Mutating an antibody Fv against NADH dehydrogenase [ubiquinone] 1 alpha subcomplex subunit 2

The target was NADH dehydrogenase [ubiquinone] 1 alpha subcomplex subunit 2, from Eumetazoa: MAARALKFPSHLKELRIHLCQKSPASQGVRDFIEKSYVDLKKTNPSTPILIRECSGVNPKVWARFEMGRESSVSLDGLKMDQVSSSINTLVQQR

The starting Fv, with its heavy chain (HC) and light chain (LC) each numbered sequentially, was: VH: EVQLVQSGAEVKKPGSSVKVSCKASGGRFGFSFISWVRQAPGQGLEWMGVIIAIGGEKDYAQKFQGRVTITADESTSTAYMELSSLRSEDTAVYYCARYAFFSEKDGVPYWGQGTLVTVSS VL: NFMLTQPHSVSESPGKTVTISCTRSSGDIEGAYVQWYQQRPGSAPTTVIYRNDERPSGVPDRFSGSIDSSSNSASLTISGLKTEDEADYYCQSWDVETNVRVFGGGTKLTVL

Folding the sequences together gives this model.
Amino acid sequence: MAARALKFPSHLKELRIHLCQKSPASQGVRDFIEKSYVDLKKTNPSTPILIRECSGVNPKVWARFEMGRESSVSLDGLKMDQVSSSINTLVQQR
Amino acid sequence: EVQLVQSGAEVKKPGSSVKVSCKASGGRFGFSFISWVRQAPGQGLEWMGVIIAIGGEKDYAQKFQGRVTITADESTSTAYMELSSLRSEDTAVYYCARYAFFSEKDGVPYWGQGTLVTVSS
Amino acid sequence: NFMLTQPHSVSESPGKTVTISCTRSSGDIEGAYVQWYQQRPGSAPTTVIYRNDERPSGVPDRFSGSIDSSSNSASLTISGLKTEDEADYYCQSWDVETNVRVFGGGTKLTVL
């Protein structure tokens, strides 16, 4: 099932996705971006979704909330659906 | 294979604006970074800014912040760079360059042919 | 913000090997990919190496790229040098946190 675009809560101020362009550990993250980034950005046009291509790093996503609070979750080795679920859980934190 | 075709040369007066277009064919336009780079006569390459073609997230070089606007139109596979308040030192060849997300086939950075902008009174 | 430093010029005879360096002033060279561009006079740049060491289709295998973490640098090596290799060469990388792209100053290769 194609992922329906997740609507971000208003207290989420930024999402930053770090990944490697080639490593197997980032394959699920690359797949998620390729399939879902466009719809996600269209559904959340006012929330920056930053893609940070790195070399040699394990994939990770950061959420920045109100008052500068940040949380992250590892995306290392996750498949695309697991990446989607992890991001959903992360962005719903209060 | 990706091709980038830019709009033609322009002659501008100081204080005016210029808008250069960059039409992409081949590859997946939405899944790319489009950079704008300029080269003054006899000089090296100077990065101006970048846009993610879909979604419109952009980053500008500090030197051009406030004078440059980079946009993209996915429906026409075209990126634009507008530079305002032109000065004679803005005389340069302006290039667009495309770097694709993660695609093995489309991972090669491709360059447009360049657009000469001459700023003179 | 960082700089990429290249030698201003290099020269070598046909058939020989030349190496052009590209040293990153801060942050790890390994943090982002390095691309290499060739530019002949009057022409747009073209890519000869991307993702540190990959060659686009049509680029001869005598062009190679490498990374040296100990000197925080990248290198473009051209073996079997030919007169048509005479051009300006630029390295390019980026700051992964700000997405700012940085070009080296360029190296003029002369083949004598």
């Amino acid at each position: 099932m194609a992922a329906r675009a997740l609507k971000f809560p208003s207290h989420l101020k930024e999402l930053r996705i770090h990944l490697c362009q080639k490593s197997p550990a980032s394959q699920g993250v690359r797949d998620f971006i390729e399939k879902s980034y466009v719809d996600l950005k269209k559904t959340n046009p006012s929330t920056p979704i930053l893609i940070r291509e790195c070399s040699g790093v394990n994939p990770k996503v950061w959420a920045r909330f109100e008052m500068g609070r940040e949380s992250s979750v590892s995306l290392d080795g996750l498949k695309m659906d697991q990446v989607s679920s992890s991001i959903n859980t992360l962005v719903q934190q209060r | 294979e990706v091709q980038l075709v830019q709009s033609g040369a322009e002659v501008k007066k100081p204080g005016s604006s210029v808008k250069v277009s960059c039409k992409a064919s081949g590859g997946r336009f939405g899944f790319s970074f489009i950079s704008w780079v300029r080269q003054a006569p006899g000089q090296g390459l100077e990065w101006m800014g970048v846009i993610i073609a879909i979604g419109g997230e952009k980053d500008y070089a500090q030197k051009f912040q406030g004078r440059v606007t980079i946009t993209a139109d996915e429906s026409t596979s075209t990126a634009y760079m507008e530079l305002s308040s032109l000065r004679s030192e803005d005389t340069a060849v302006y290039y667009c360059a495309r770097y694709a997300f993660f695609s093995e086939k489309d991972g090669v950075p491709y360059w447009g042919q360049g657009t000469l902008v001459t700023v003179s009174s | 913000n960082f700089m990429l430093t290249q030698p201003h010029s290099v020269s070598e005879s046909p058939g020989k090997t030349v190496t052009i360096s590209c040293t990153r002033s801060s942050g790890d060279i390994e943090g982002a990919y390095v691309q290499w561009y060739q530019q002949r006079p009057g022409s747009a740049p073209t890519t000869v190496i991307y993702r540190n060491d990959e060659r686009p289709s049509g680029v001869p295998d005598r062009f190679s790229g490498s990374i040296d973490s100990s000197s925080n640098s990248a290198s473009l090596t051209i073996s079997g040098l030919k007169t048509e290799d005479e051009a300006d060469y630029y390295c390019q990388s980026w700051d992964v946190e700000t997405n700012v792209r940085v070009f080296g100053g360029g190296t003029k290769l002369t083949v004598l």

Every structure and binding outcome described here came from computation rather than experiment.

The first trial changed D to Y at HC position 59 and Y to N at HC position 99. Predicted binding was weaker than for the starting design, which remained the baseline. The original residues had only grazed target R52 and E53, respectively. The variant could not be placed reliably, and neither mutation could be singled out.

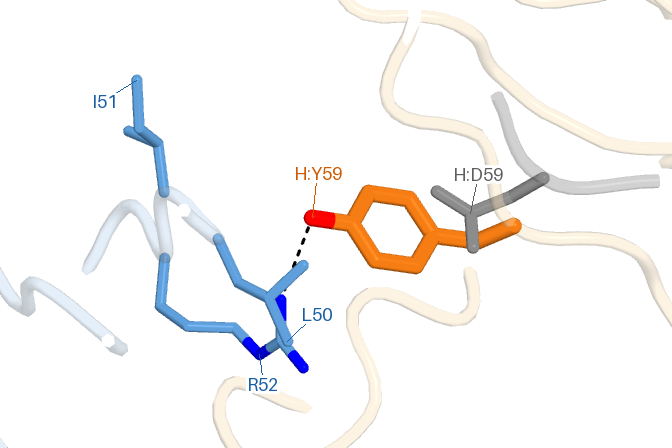
D to Y at HC position 59, with the old side chain gray, the new one orange, and target L50, I51 and R52 blue. In every panel, a dashed line is a polar contact in that particular model; the discussion ignores those that don't recur across predictions.

Next came F to Q at HC position 102 with V to Q at LC position 96, and computed binding went down. HC F102, in CDR-H3, had rested against target L19, R30, I33 and E53, and LC V96 against target C54. Polar glutamines may have given up useful packing, though no dependable structure showed this.

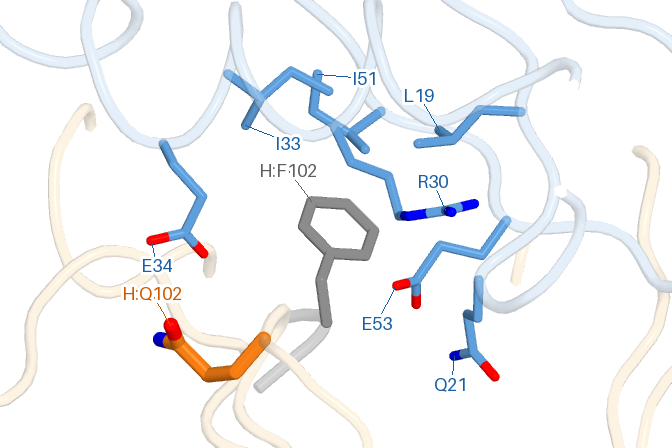
F to Q at HC position 102, with target L19, R30, I33 and E53.

Pairing G to Y at HC position 55 with Y to R at LC position 33 was predicted to be very damaging. HC G55 had lightly touched target K41, while LC Y33 had lain against target Q21 and K22. The new arrangement was uncertain, but crowding at the glycine site and repulsion between arginine and K22 were both plausible.

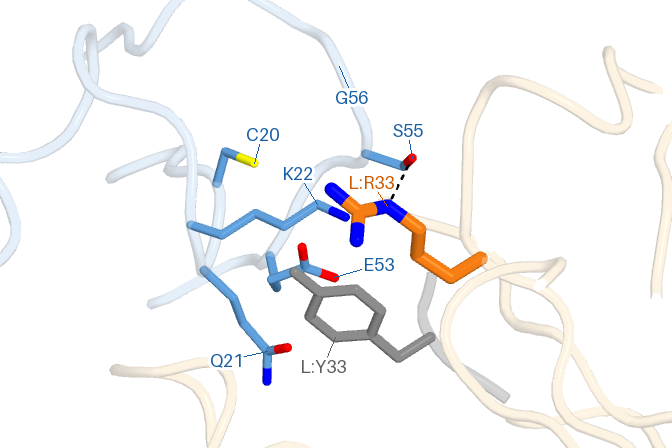
Y to R at LC position 33, with target Q21, K22 and S55.

Changing F to Y at HC position 33, in CDR-H1, was predicted to be tolerated. The phenylalanine had just brushed target I51 and E53, whereas tyrosine hydrogen-bonded to the I51 backbone. That bond perhaps only repaid the cost of stripping water from the hydroxyl. The baseline kept phenylalanine.

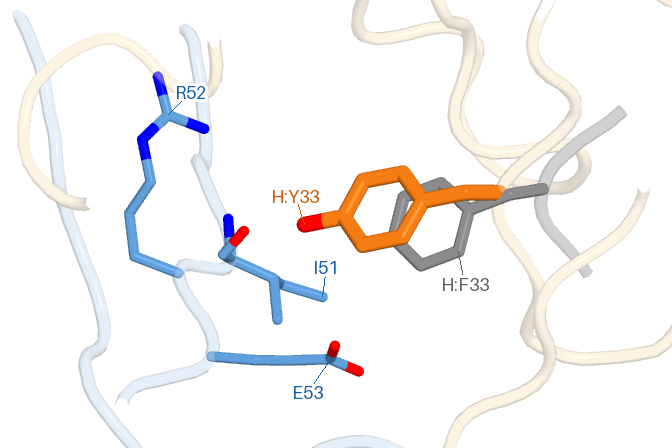
F to Y at HC position 33, with target I51, R52 and E53.

With G to D at HC position 55, the modelled interaction got weaker. An acid might seem a natural partner for nearby target K41, but no trustworthy pose emerged. This spot in CDR-H2 may need glycine's small size or backbone freedom.

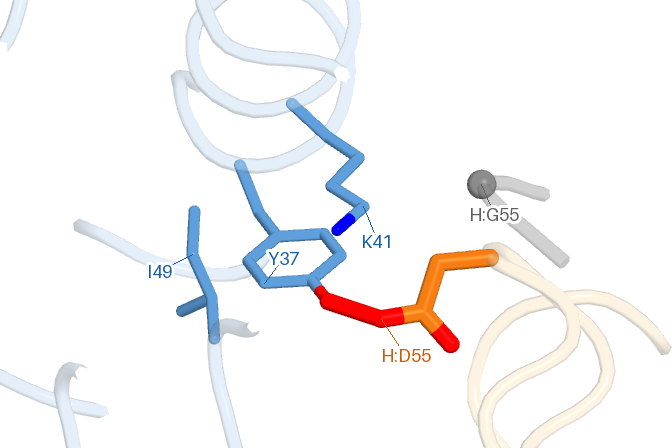
G to D at HC position 55, with target Y37, K41 and I49.

The following trial combined G to R at HC position 55 with Y to T at LC position 33, and computed binding went down sharply. Arginine may have repelled target K41, and threonine may have been too small to replace the ring against target Q21 and K22. Without a reliable structure, both remained conjectures.

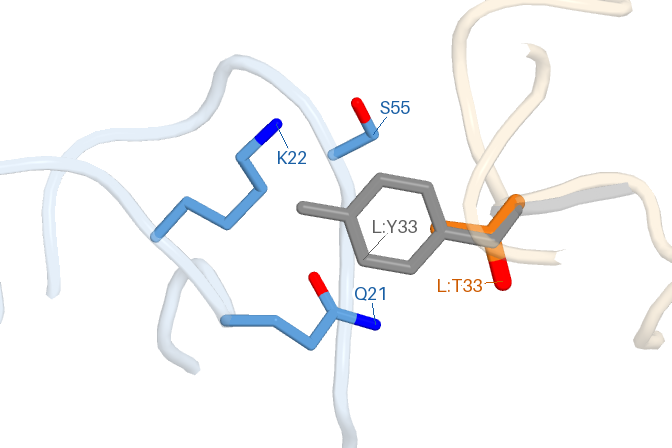
Y to T at LC position 33, overlaid on the baseline pose, with target Q21, K22 and S55.

On its own, G to K at HC position 55 made predicted binding much weaker. The pose was again unresolved. Since both charges had fared poorly here, and lysine more so, adding a side chain probably carried a cost that repulsion from target K41 compounded.

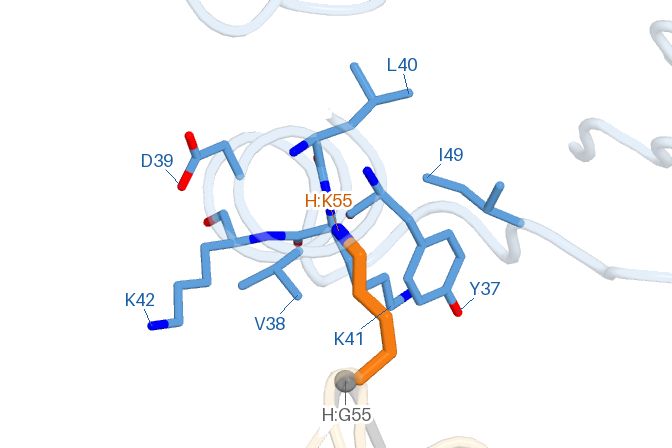
G to K at HC position 55, overlaid on the baseline pose, with target Y37, V38, K41 and K42.

I to Q at HC position 54 was tried with Y to R at HC position 99, and the modelled interface improved, making this the baseline. HC Q54 kept isoleucine's contact with target V38 but lost Y37. HC R99 formed a salt bridge with target E53, which tyrosine had scarcely reached. Elsewhere, HC F33 and I52 settled against target I51 and HC D59 paired with target R52, while HC F102 left target L19. The new charge pairs were a likely explanation, though this trial did not separate the mutations.

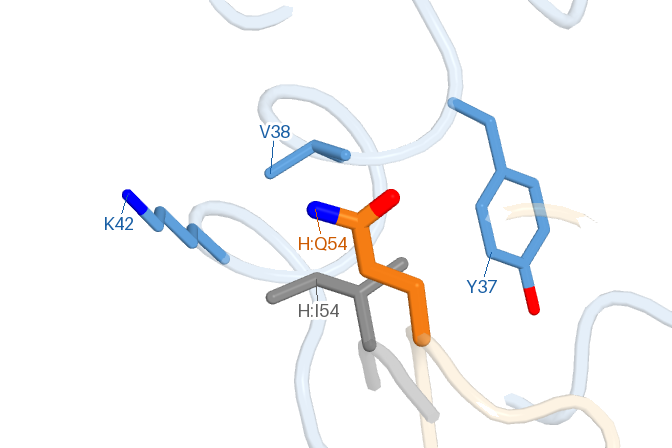
I to Q at HC position 54, with target Y37, V38 and K42.

Q to V at HC position 54 was predicted to be advantageous and was carried forward. Valine held on to target V38 and restored contact with Y37, suggesting that this helical patch suited a compact nonpolar group. LC A32 also gained a backbone hydrogen bond to target S55.

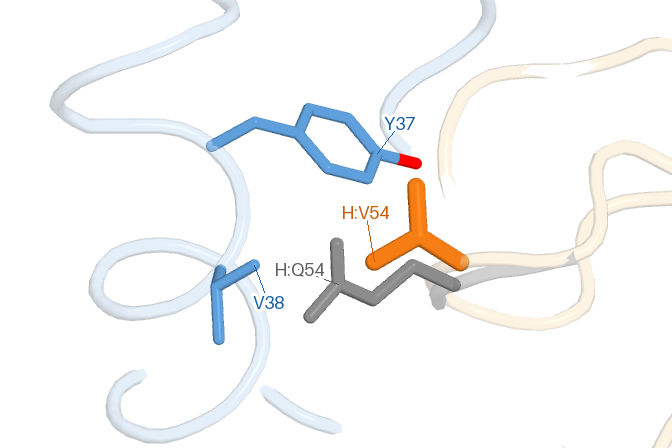
Q to V at HC position 54, with target Y37 and V38.

After R to F at HC position 99, the modelled interface deteriorated severely. The salt bridge to target E53 vanished, phenylalanine found no lasting partner, and LC A32 lost its bond to target S55. This single mutation pointed to arginine's charge as important, since bulk did not replace it.

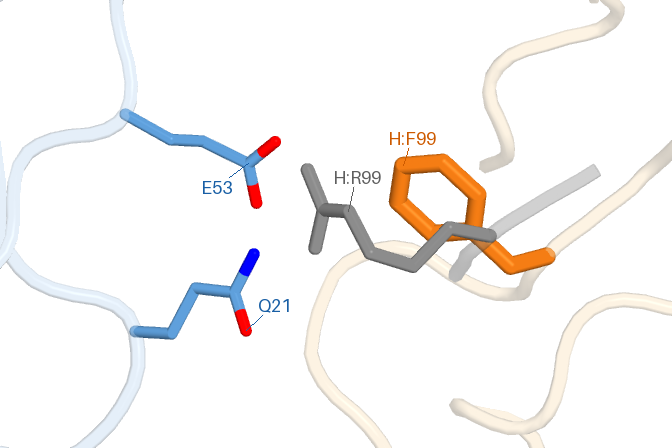
R to F at HC position 99, with target Q21 and E53.

R to K at HC position 28 left computed binding about the same and was not adopted. Arginine had formed a salt bridge with target E34, whereas lysine made no persistent contact, and some contacts elsewhere lapsed too. This CDR-H1 bridge apparently mattered much less than the one to target E53.

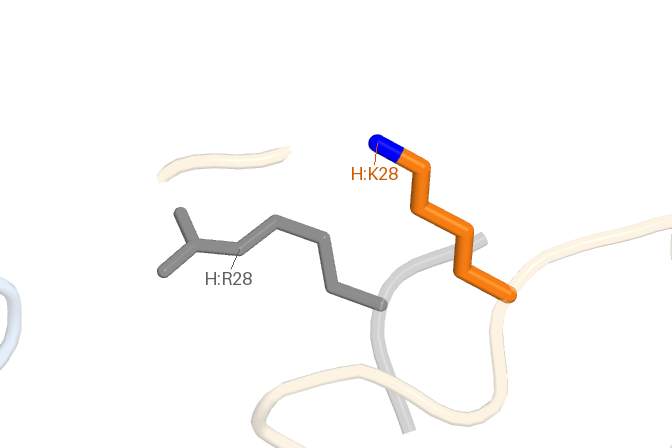
R to K at HC position 28, with the old binder overlaid on the new pose and no target residue near enough to draw.

Combining V to L at HC position 54 with R to E at HC position 99 made the modelled interaction far weaker. Leucine covered target Y37 and V38 as valine had, but glutamate lost the bridge to target E53 and made no stable contact. Putting an acid near another acid was the likelier cause, although leucine was not tested alone.

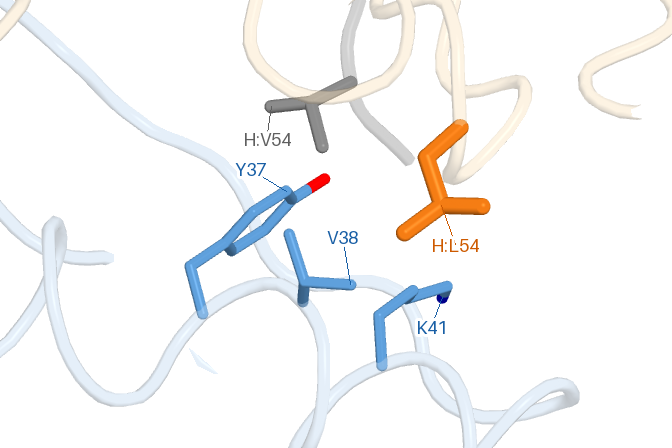
V to L at HC position 54, with target Y37, V38 and K41.

Y to Q at LC position 33 was predicted to be highly damaging. In the baseline, this CDR-L1 ring lay against target Q21 and S55. Glutamine hydrogen-bonded to Q21, but the backbone bonds from LC E30 and A32 to target S55 disappeared. The ring may therefore have both supplied packing and held its loop in place.

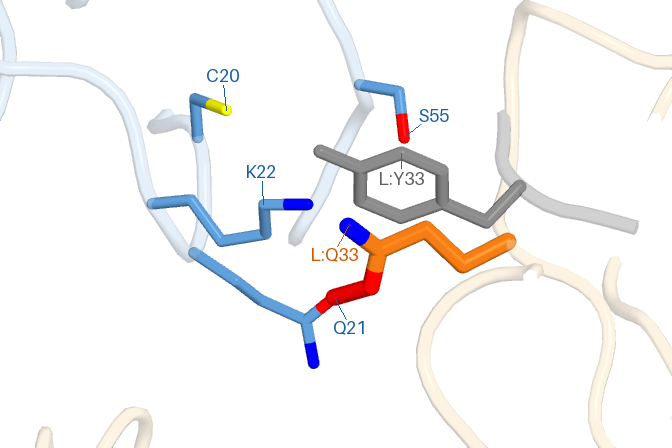
Y to Q at LC position 33, with target C20, Q21, K22 and S55.

With I to L at HC position 52, computed binding went up, and the variant became the baseline. Isoleucine had contacted target I51, and leucine reached target Y37 as well. The two side chains are equal in size, so moving the branch point outward probably gave a better fit.

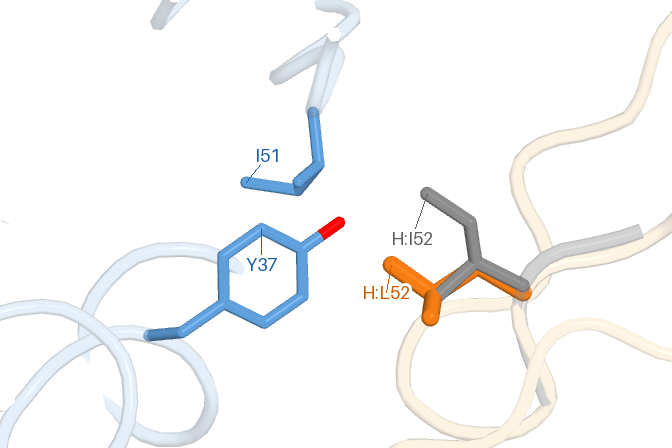
I to L at HC position 52, with target Y37 and I51.

Mutating E to L at LC position 54 made predicted binding weaker. The CDR-L2 glutamate had formed a salt bridge with target K22, which leucine merely skimmed. A nonpolar group cannot balance that lysine's charge, which likely explained the loss.

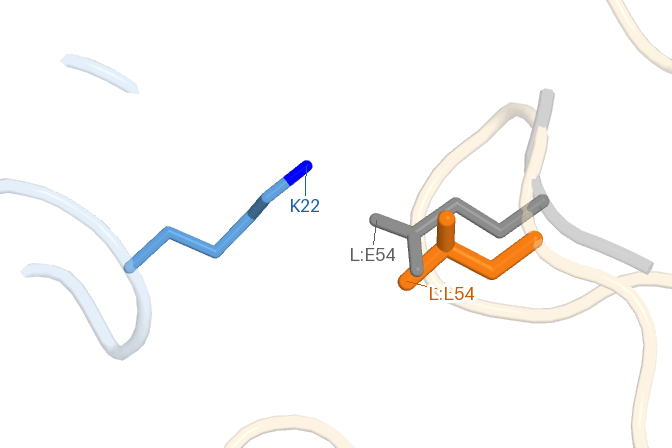
E to L at LC position 54, with target K22.

W to Q at LC position 94, in CDR-L3, was predicted to be tolerated, and the baseline stayed as it was. Tryptophan had both leaned on target E53 and hydrogen-bonded to its backbone. Glutamine preserved only the bond, suggesting that the large ring was dispensable.

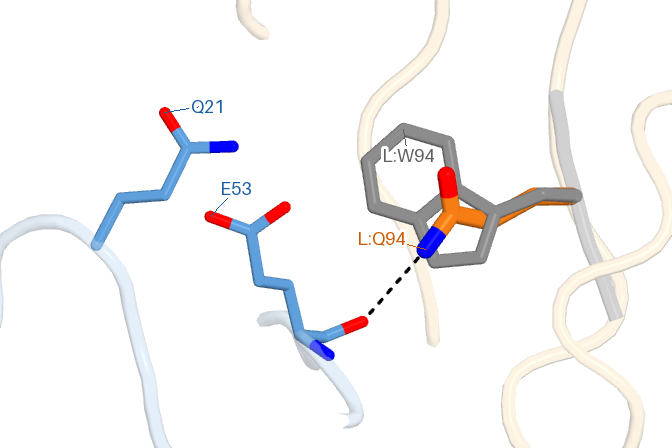
W to Q at LC position 94, with target Q21 and E53.

D to Y at HC position 59 was then tried alone, and computed binding went down steeply. The salt bridge with target R52 became a hydrogen bond, and HC E57 lost its bond to the backbone of target I49. Tyrosine seemed a poor substitute for the charge, and its bulk may have disturbed CDR-H2.

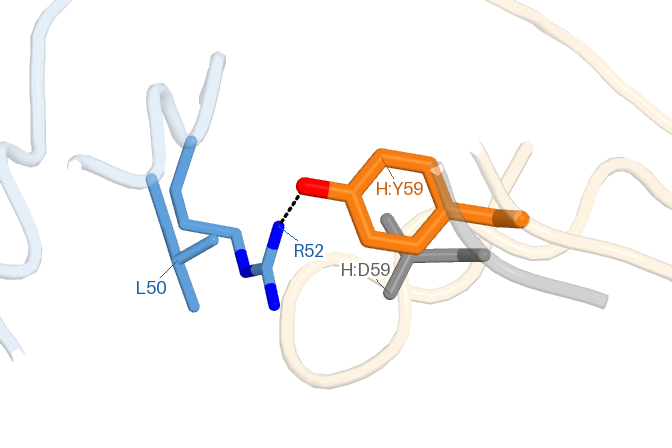
D to Y at HC position 59, with target L50 and R52.

F to L at HC position 101 was combined with W to Q at LC position 94. The modelled interaction got stronger, and both were kept. HC F101 had nestled against target L19, I33, I51 and E53, whereas leucine only brushed I51 and E53. LC Q94 again retained the bond to the target E53 backbone. Because that mutation alone had changed little, leucine probably supplied the gain, by itself or in concert with glutamine. The contacts did not explain why.

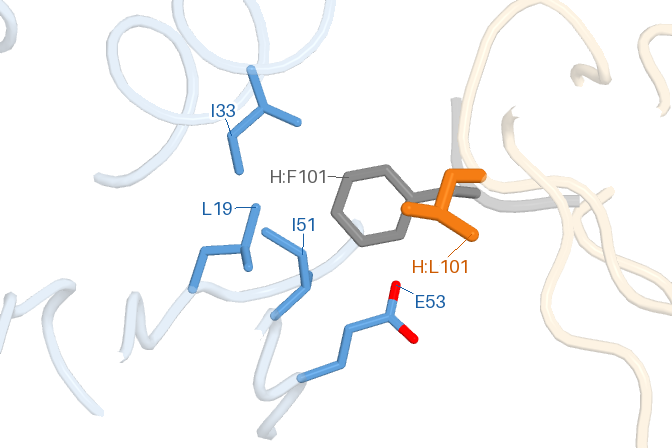
F to L at HC position 101, with target L19, I33, I51 and E53.

That variant was the best overall, with predicted binding far stronger than at the start and a confidently modelled interface. It carried HC L52, V54, R99 and L101 together with LC Q94: VH: EVQLVQSGAEVKKPGSSVKVSCKASGGRFGFSFISWVRQAPGQGLEWMGVILAVGGEKDYAQKFQGRVTITADESTSTAYMELSSLRSEDTAVYYCARRALFSEKDGVPYWGQGTLVTVSS VL: NFMLTQPHSVSESPGKTVTISCTRSSGDIEGAYVQWYQQRPGSAPTTVIYRNDERPSGVPDRFSGSIDSSSNSASLTISGLKTEDEADYYCQSQDVETNVRVFGGGTKLTVL

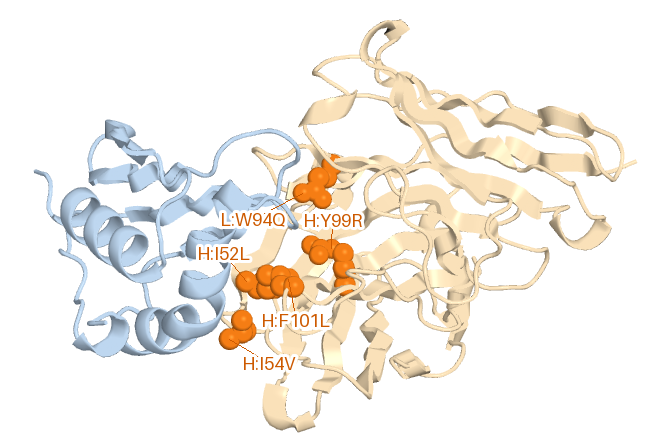
The final complex, with the target pale blue, the binder pale orange and side chains that differ from the start as orange spheres.

Against this target, the predictions favored matched charges: arginine at HC 99 for target E53, aspartate at HC 59 for target R52, and glutamate at LC 54 for target K22. HC E57 also paired with target K41, though it was never varied. Around target Y37 and I51, they favored modest nonpolar side chains, with valine at HC 54 and leucine at HC 52 and probably HC 101. Aromatic packing came from LC Y33 against target Q21, K22 and S55, and from HC F31 and F102 against the target helix bearing I33. At LC 94, either hydrogen-bond donor served.

The predictions argued against replacing HC G55, removing the charges at HC 59, HC 99 or LC 54, and trading the LC Y33 ring for a smaller polar group. A new hydrogen bond was not enough to raise computed binding, especially when it came at the expense of a salt bridge or a well-seated ring.